The target is a DUF3783 domain-containing protein from Ruthenibacterium, or possibly one domain of it: MKAHITSTPPTALCYGVSDDVKAVLREQEIVMKEIRPDELGCEVGSFLGRGRTRTGAPAVPPTESLLLMADFSRAQMNRLLDALRAAQAAVDFKAVLTPTNRDWTVADLMKELARERAAMQGRVEA

The starting design is a 64-residue minibinder: QSLKEKLYKKIIKKLNKFEKENGIEPNDDYILAYNEEEEDGKPYYILYLFLPDGSELKAKVEPQ

Predicted starting complex, target first:
């Protein structure tokens, strides 16, 4: 039995992801929006219809991939992560949209994710 | 700067404890979410960590 839902549908903002990742998103019926290297200076929220703030892109674009989950429920997020794992579809940075990071540029978000990865990797490499 | 480093150290400690308590081998199968929030008008920085089983860990710090 279905209730009528007016919630925002989940959207995946992607930079540099593989075709395997795109296939998983398509199978999960998740809206995908690609971020191009020349758009890395745009605020994250601009890809979600919050108006358009575009700034310059970094001279050397990151080589890491990004999957940013916007408006996902916990169940939707877990289902996507399980599907990515099952498909062995690797992504360097996985992130969740927050009110705070929505106002960052994509480039600045990726810098922060690199800091997070460096901090968290110390616990696993032992 | 140093507040974010404090957040990472806190969440790592909580994650290590959670893994030990539940017999889970350390891995990178989680999602972090950073936010700035407030409680009773007082701002704080918070880091959420979402685990595949639906568990959630949190760490927060207050700016000086």
């Amino acid at each position: 039995m279905k209730a009528h839902i007016t919630s925002t549908p989940p959207t995946a903002l992607c930079y540099g992801v593989s075709d395997d990742v795109k296939a998983v998103l398509r199978e999960q019926e998740i809206v995908m929006k690609e971020i191009r290297p020349d758009e890395l200076g745009c605020e994250v929220g601009s890809f979600l219809g919050r108006g358009r703030t575009r700034t310059g892109a970094p001279a050397v674009p990151p080589t890491e991939s990004l999957l940013l989950m916007a408006d996902f429920s916990r169940a939707q997020m877990n289902r996507l992560l399980d599907a990515l794992r099952a498909a062995q579809a690797a992504v360097d940075f996985k992130a969740v949209l927050t009110p705070t990071n929505r106002d960052w540029t994509v480039a600045d978000l990726m810098k922060e994710l690199a800091r997070e990865r460096a901090a968290m990797q110390g616990r696993v490499e032992a | 700067q140093s507040l974010k480093e404090k957040l990472y150290k806190k969440i790592i400690k909580k994650l290590n404890k959670f893994e030990k308590e539940n017999g889970i081998e350390p891995n990178d199968d989680y999602i972090l979410a950073y936010n700035e929030e407030e409680e009773d008008g007082k701002p704080y920085y918070i880091l959420y960590l979402f685990l595949p089983d639906g568990s959630e860990l949190k760490a927060k710090v207050e700016p000086q």

The binder's first helix lies against the target helix running from Glu112 to Arg123. Its first strand follows the target's Lys94 to Val96 strand toward a loop carrying Thr98, Thr100 and Trp104, while its other strands reach the target's Arg74 and Met77. All structures and outcomes here come from a structural model, so they are plausible predictions that no measurement has verified. Each trial edits the best design so far, the incumbent, and is compared with it.

Trial 1 combines Lys4→Arg in the binder's first helix with Ile31→Val in its first strand, and predicted affinity falls sharply. Arginine keeps the salt bridge to target Glu112 and reaches Trp104, but brings its positive charge near target Arg115. The smaller valine gives up target Met77 and Val96 while picking up Ala95. Repulsion or looser packing could contribute, though the pairing leaves the cause open.

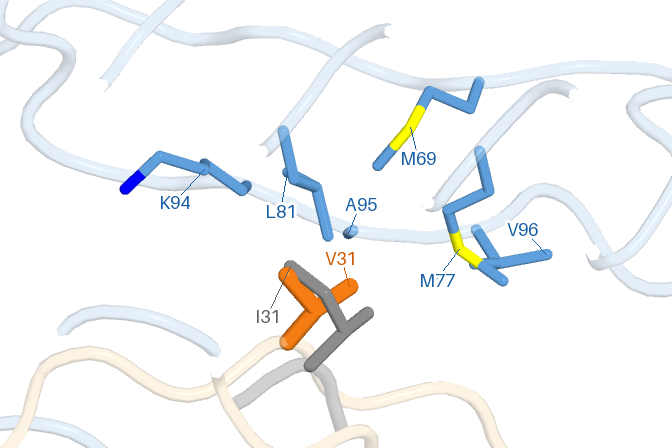
Ile31→Val near target Met69, Met77, Leu81 and Val96, with the old side chain gray, the new one orange and target residues blue. Only one of the repeated predictions is pictured each time, with dashes for its possible hydrogen bonds; the discussion ignores those that don't recur across predictions.

Trial 2, Tyr34→Phe with Glu36→Val in the first strand, scores far below the incumbent. Both positions keep their backbone hydrogen bonds to the target loop, and the ring still rests on target Thr100 and Trp104. Only the glutamate's packing against Thr100 disappears, which hardly explains so large a drop.

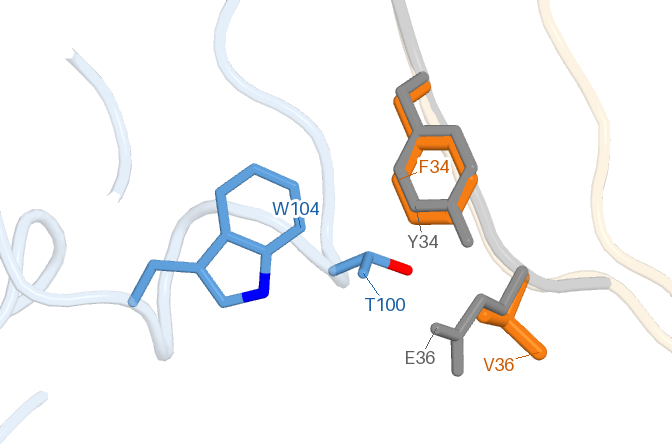
Tyr34→Phe and Glu36→Val beside target Thr100 and Trp104.

In trial 3, Glu19→Leu in the helix and Glu36→Asn in the strand are expected to reduce affinity greatly. Originally, binder Glu19 forms a salt bridge with target Arg123, and binder Glu36 contacts target Thr100. Leucine cannot supply that charge pairing, which may matter, but the variant has no reliable placement from which to read new contacts.

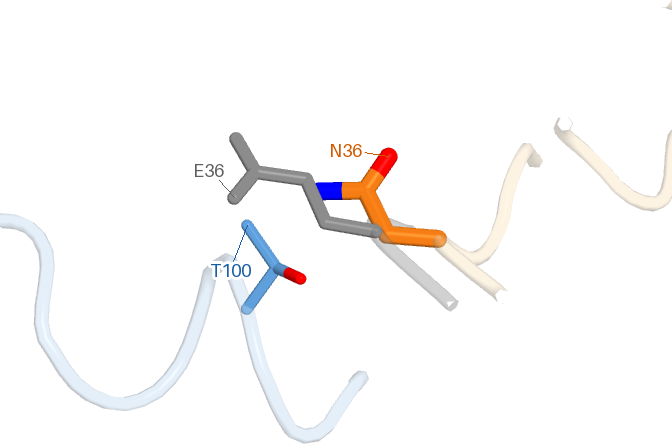
Glu36→Asn near target Thr100, with the variant laid onto the earlier design's pose.

Trial 4 pairs Glu19→Arg with Asp29→Glu, in the loop before the first strand, for a large predicted loss. The original acids pair with target Arg123 and Arg85, respectively. One edit would put like charges face to face, and the other lengthens an acid that already reaches its partner. Either might hurt, but the model cannot settle on a bound arrangement.

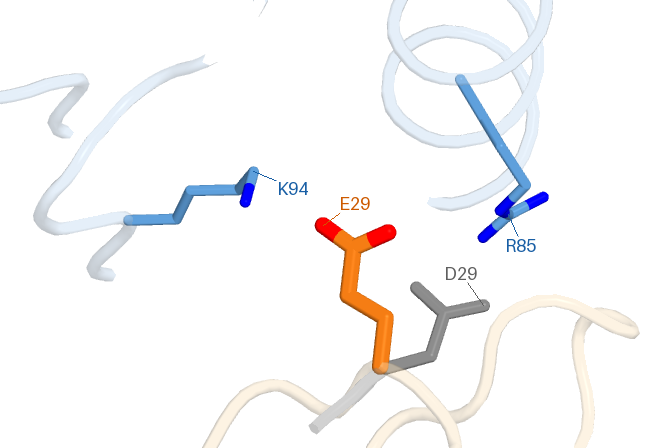
Asp29→Glu near target Arg85 and Lys94, superimposed on the earlier design's pose.

Trial 5 makes the single edit Leu32→Ser in the first strand, and the modelled interface improves. Leucine lies against target Glu116 and Met120. Serine instead hydrogen bonds to Glu116, and its backbone pairs with the backbone of target Lys94 and Val96. A small polar side chain probably suits the neighbouring acid and lets the two strands draw together. Binder Ala33 takes over from Ile31 against target Val96, while binder Ile12 gains target Ala119 and binder Leu49 gains target Met120. Ser32 is carried forward in the new incumbent.

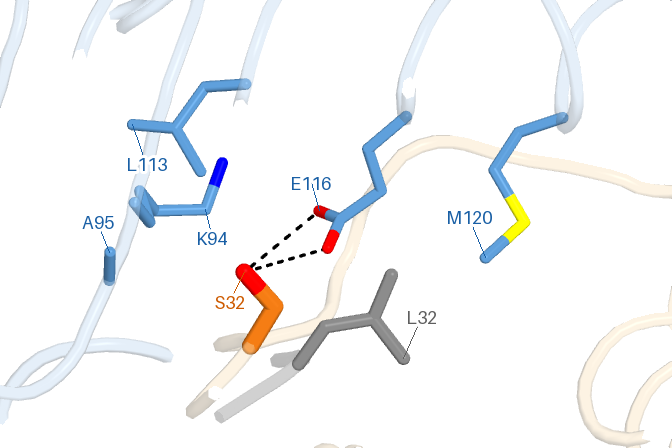
Leu32→Ser among target Lys94, Ala95, Leu113, Glu116 and Met120.

With Glu19→Asp in trial 6, predicted affinity falls steeply. Aspartate keeps the negative charge but is one methylene shorter, so it may not span the distance from the binder helix to target Arg123 as glutamate does. That remains an inference, because the variant's position on the target is uncertain.

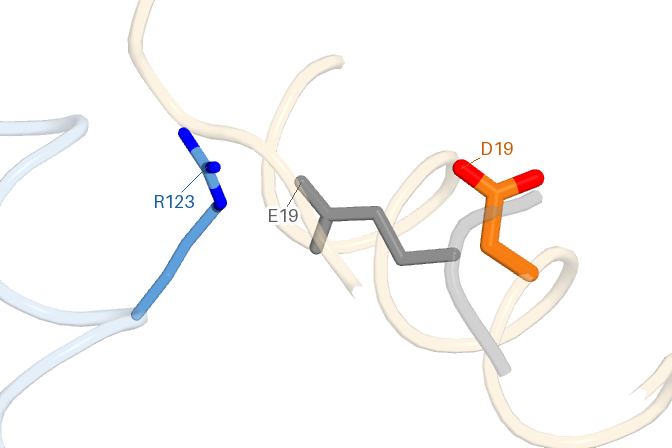
Glu19→Asp beside target Arg123, shown in the earlier design's pose.

Trial 7 puts Leu15→Asp into the helix and scores far below the incumbent. Leucine leans on target Arg123, whose long side chain offers a hydrocarbon surface as well as a charge. No dependable complex emerges with aspartate. An acid near arginine can look attractive, but this spot seems to need the nonpolar bulk that it removes.

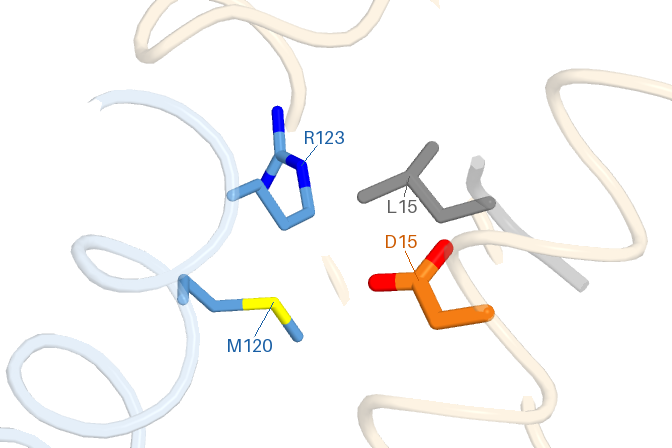
Leu15→Asp near target Met120 and Arg123, overlaid on the earlier design's pose.

Asp28→Phe, in the binder loop, brings a large predicted loss in trial 8. The aspartate residue makes a backbone hydrogen bond to target Lys94, in a region rich in basic target side chains. A bulky, uncharged ring might disturb the loop or forfeit favourable electrostatics, although the variant docks too uncertainly to tell.

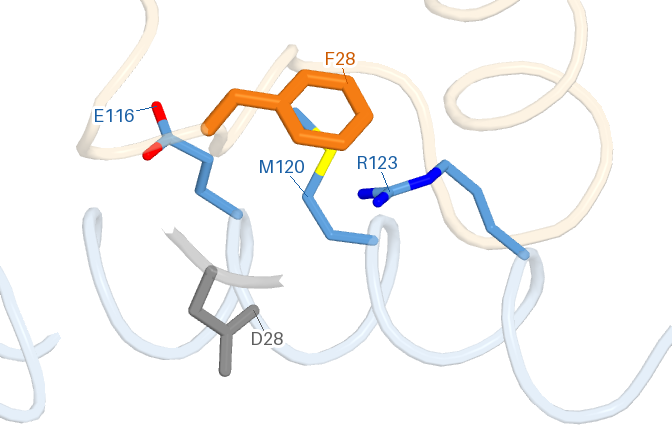
Asp28→Phe near target Glu116, Met120 and Arg123, placed in the earlier design's pose.

Trial 9 introduces Lys4→Tyr near the start of the helix, and the modelled interface deteriorates badly. Lysine lies along target Glu112 and forms a salt bridge with it, whereas tyrosine contacts target Trp104 instead. The aromatic contact apparently cannot make up for the lost charge pair.

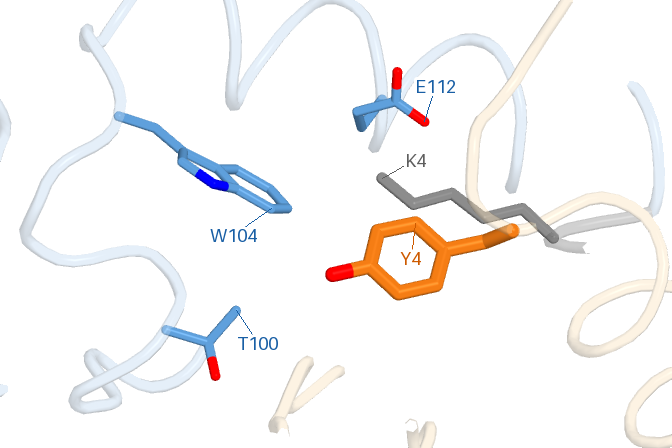
Lys4→Tyr with target Thr100, Trp104 and Glu112.

Trial 10 joins Leu15→Gln in the helix to Leu49→Ile in the second strand, a combination expected to reduce affinity substantially. Gln15 loses the leucine's contact with target Arg123 and only grazes Met120. Ile49, branched closer to the backbone, has no consistent contact where leucine reached Met120. Binder Asp28 gains packing on target Arg117, but binder Lys4, Glu36 and Phe50 each lose some. Poorer nonpolar cover of the target helix is a likely cause, with neither edit isolated.

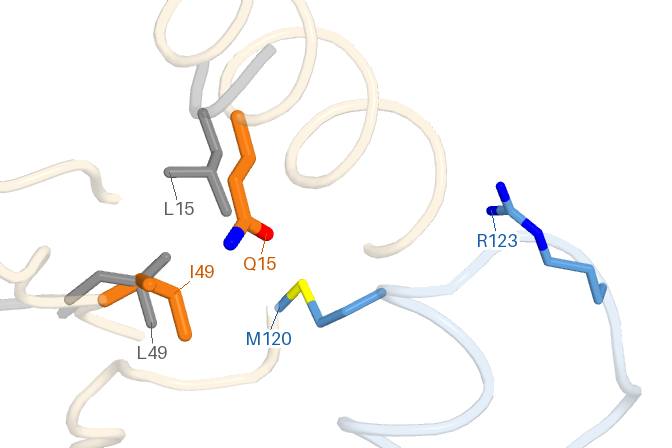
Leu15→Gln and Leu49→Ile around target Met120 and Arg123.

In trial 11, Ile12→Val in the helix accompanies the reversion Ser32→Leu, and predicted affinity falls a long way. Valine retains target Met120 and Arg123 but loses Ala119. Leucine gives up the backbone pairing and the hydrogen bond to target Glu116, merely resting against that residue. Binder Ala33 and Leu49 also lose target Val96 and Met120. This largely mirrors trial 5 and points toward the reversion, though valine may contribute.

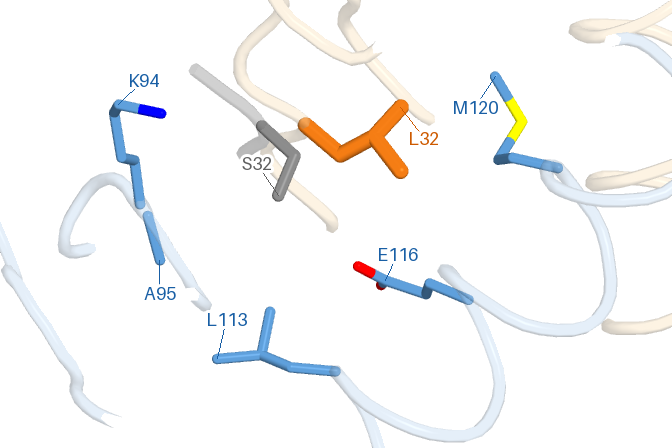
Ser32→Leu among target Lys94, Ala95, Leu113, Glu116 and Met120.

Trial 12 edits the first and second strands with Ala33→Thr and Leu49→Gln, giving a large predicted loss. Threonine still meets target Val96, but the polar glutamine makes only marginal contact with target Met120. Farther off, binder Phe50 loses target Arg74 and Val96, and binder Gly54 loses its backbone hydrogen bond to Arg74. That spread suggests that one or both edits shift the binder's sheet.

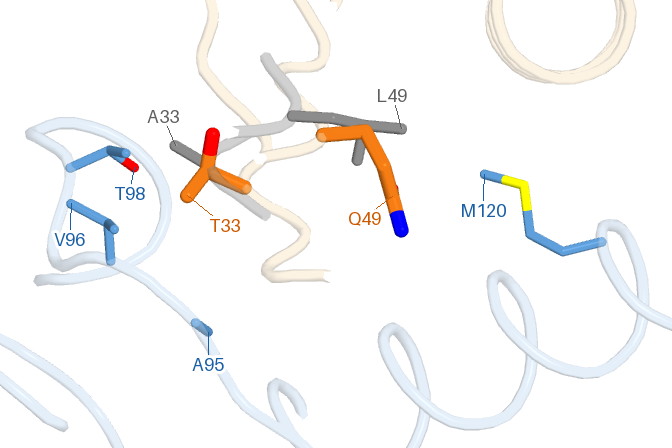
Ala33→Thr and Leu49→Gln with target Ala95, Val96, Thr98 and Met120.

Ile12→Met, alone in trial 13, scores far below the incumbent. Isoleucine sits against target Ala119, Met120 and Arg123, where the two helices meet. The longer methionine may be hard to accommodate there, but without a trustworthy bound structure, crowding is only a guess.

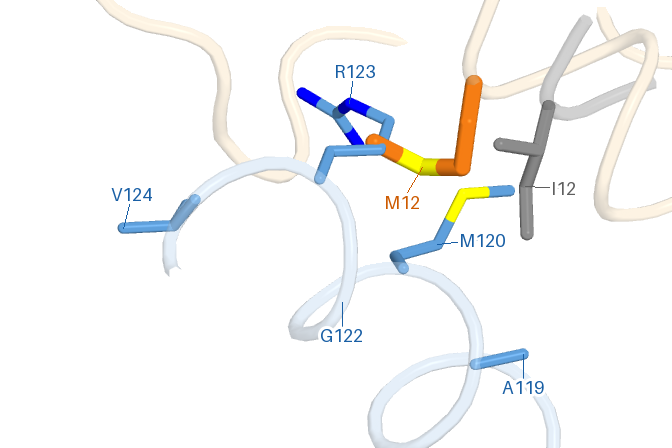
Ile12→Met near target Ala119, Met120, Arg123 and Val124, mapped onto the earlier design's pose.

Trial 14 makes Glu36→Val by itself, and predicted affinity is essentially unchanged. The backbone hydrogen bond to target Thr100 survives, packing on that residue goes, and binder Pro52 gains contact with target Leu81. Position 36 seems to work mainly through its backbone in this design. The incumbent keeps its glutamate.

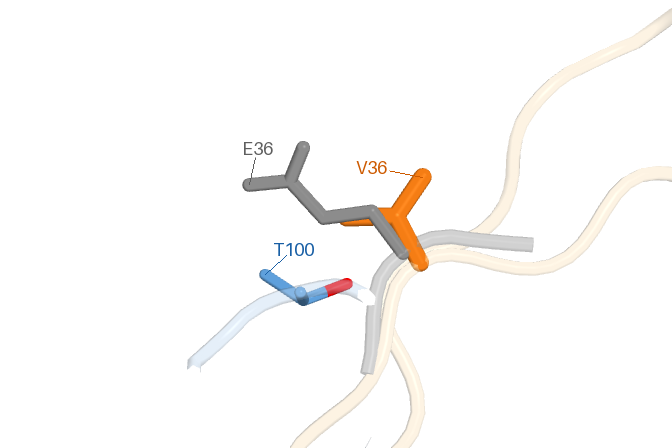
Glu36→Val beside target Thr100.

Trial 15 combines Ile12→Ala with Ile31→Val, and predicted affinity rises. Alanine keeps only target Met120, while valine touches the same target residues as isoleucine: Met69, Met77, Leu81, Lys94 and Ala95. Binder Ile11 now reaches Met120 too, and binder Asp28 gains packing on target Arg117 and a salt bridge to Arg123. Binder Lys4 and Tyr8 lose packing on target Glu112 and Ala119, respectively. Smaller side chains may let their neighbours settle against the target, but neither edit can be credited alone. Both are carried forward.

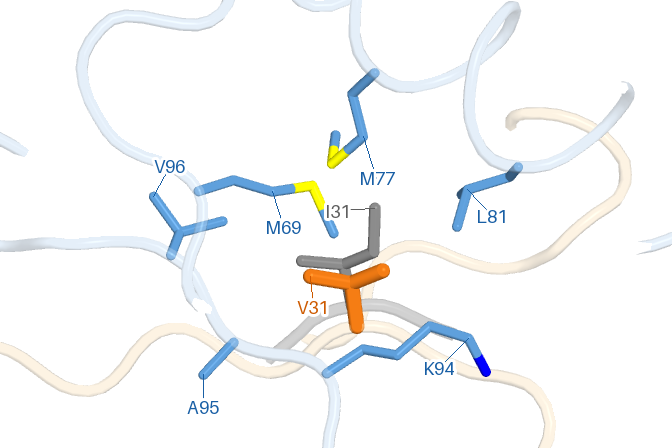
Ile31→Val among target Met69, Met77, Leu81, Lys94, Ala95 and Val96.

Trial 16, Lys4→Arg with Tyr34→Phe, scores about level with the incumbent. Arginine preserves the contact with target Trp104 and the salt bridge to Glu112, adding some packing on the latter. Phenylalanine keeps all the tyrosine's contacts, suggesting that the hydroxyl matters little here. Neither edit is kept. Both featured in large predicted losses earlier, so the accompanying edits and surrounding sequence appear to matter.

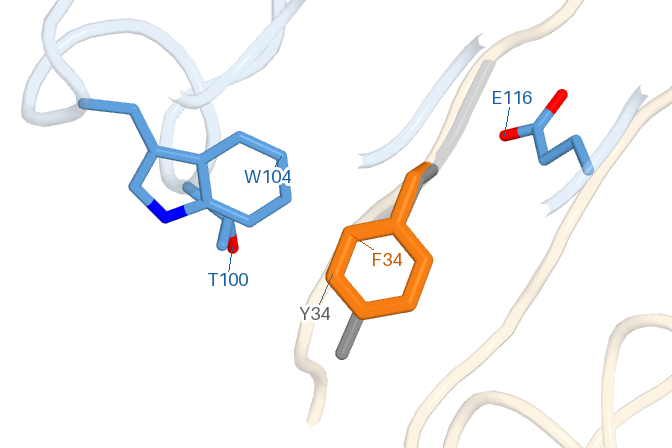
Tyr34→Phe with target Thr100, Trp104 and Glu116.

The best design overall comes from trial 15 and carries Ile12→Ala, Ile31→Val and Leu32→Ser. It scores far above the starting design, and its interface is predicted with confidence.

Its sequence is: QSLKEKLYKKIAKKLNKFEKENGIEPNDDYVSAYNEEEEDGKPYYILYLFLPDGSELKAKVEPQ

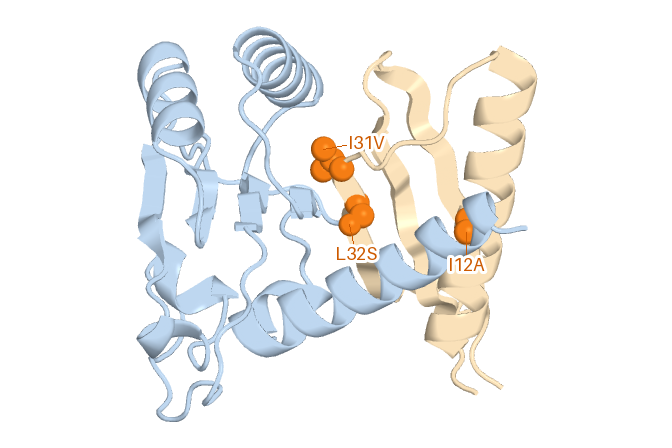
The whole final complex, with the target pale blue, the binder pale orange and the changed side chains Ala12, Val31 and Ser32 as orange spheres.

For this target, the predictions favour a binder strand that pairs with the target backbone at Lys94 and Val96. Serine at binder position 32 is the best-supported choice, allowing that pairing while hydrogen bonding to target Glu116, which leucine does not. Beside it, the favoured design has a branched nonpolar residue at 31 facing target Met69, Met77 and Leu81, and an aromatic ring at 34 against target Thr100 and Trp104. Binder Asn35 hydrogen bonds to target Thr100, and binder Phe50, Gly54 and Glu56 hold target Arg74, though these positions are never varied.

Along the target helix, the predictions favour nonpolar cover of Met120 and Arg123, with leucines at binder positions 15 and 49 and a small alanine at 12, at least alongside Val31. Complementary charges surround that patch: a basic residue at binder position 4 for target Glu112, a full-length glutamate at 19 for target Arg123, and aspartates at 28 and 29 for target Arg117, Arg123, Arg85 and Lys94. The predictions argue against removing those charges, shortening Glu19, putting methionine at 12 or making 15 or 49 polar, though some of that evidence comes from paired edits. Binder Arg4, Phe34 and Val36 are tolerated in some settings but offer no predicted gain.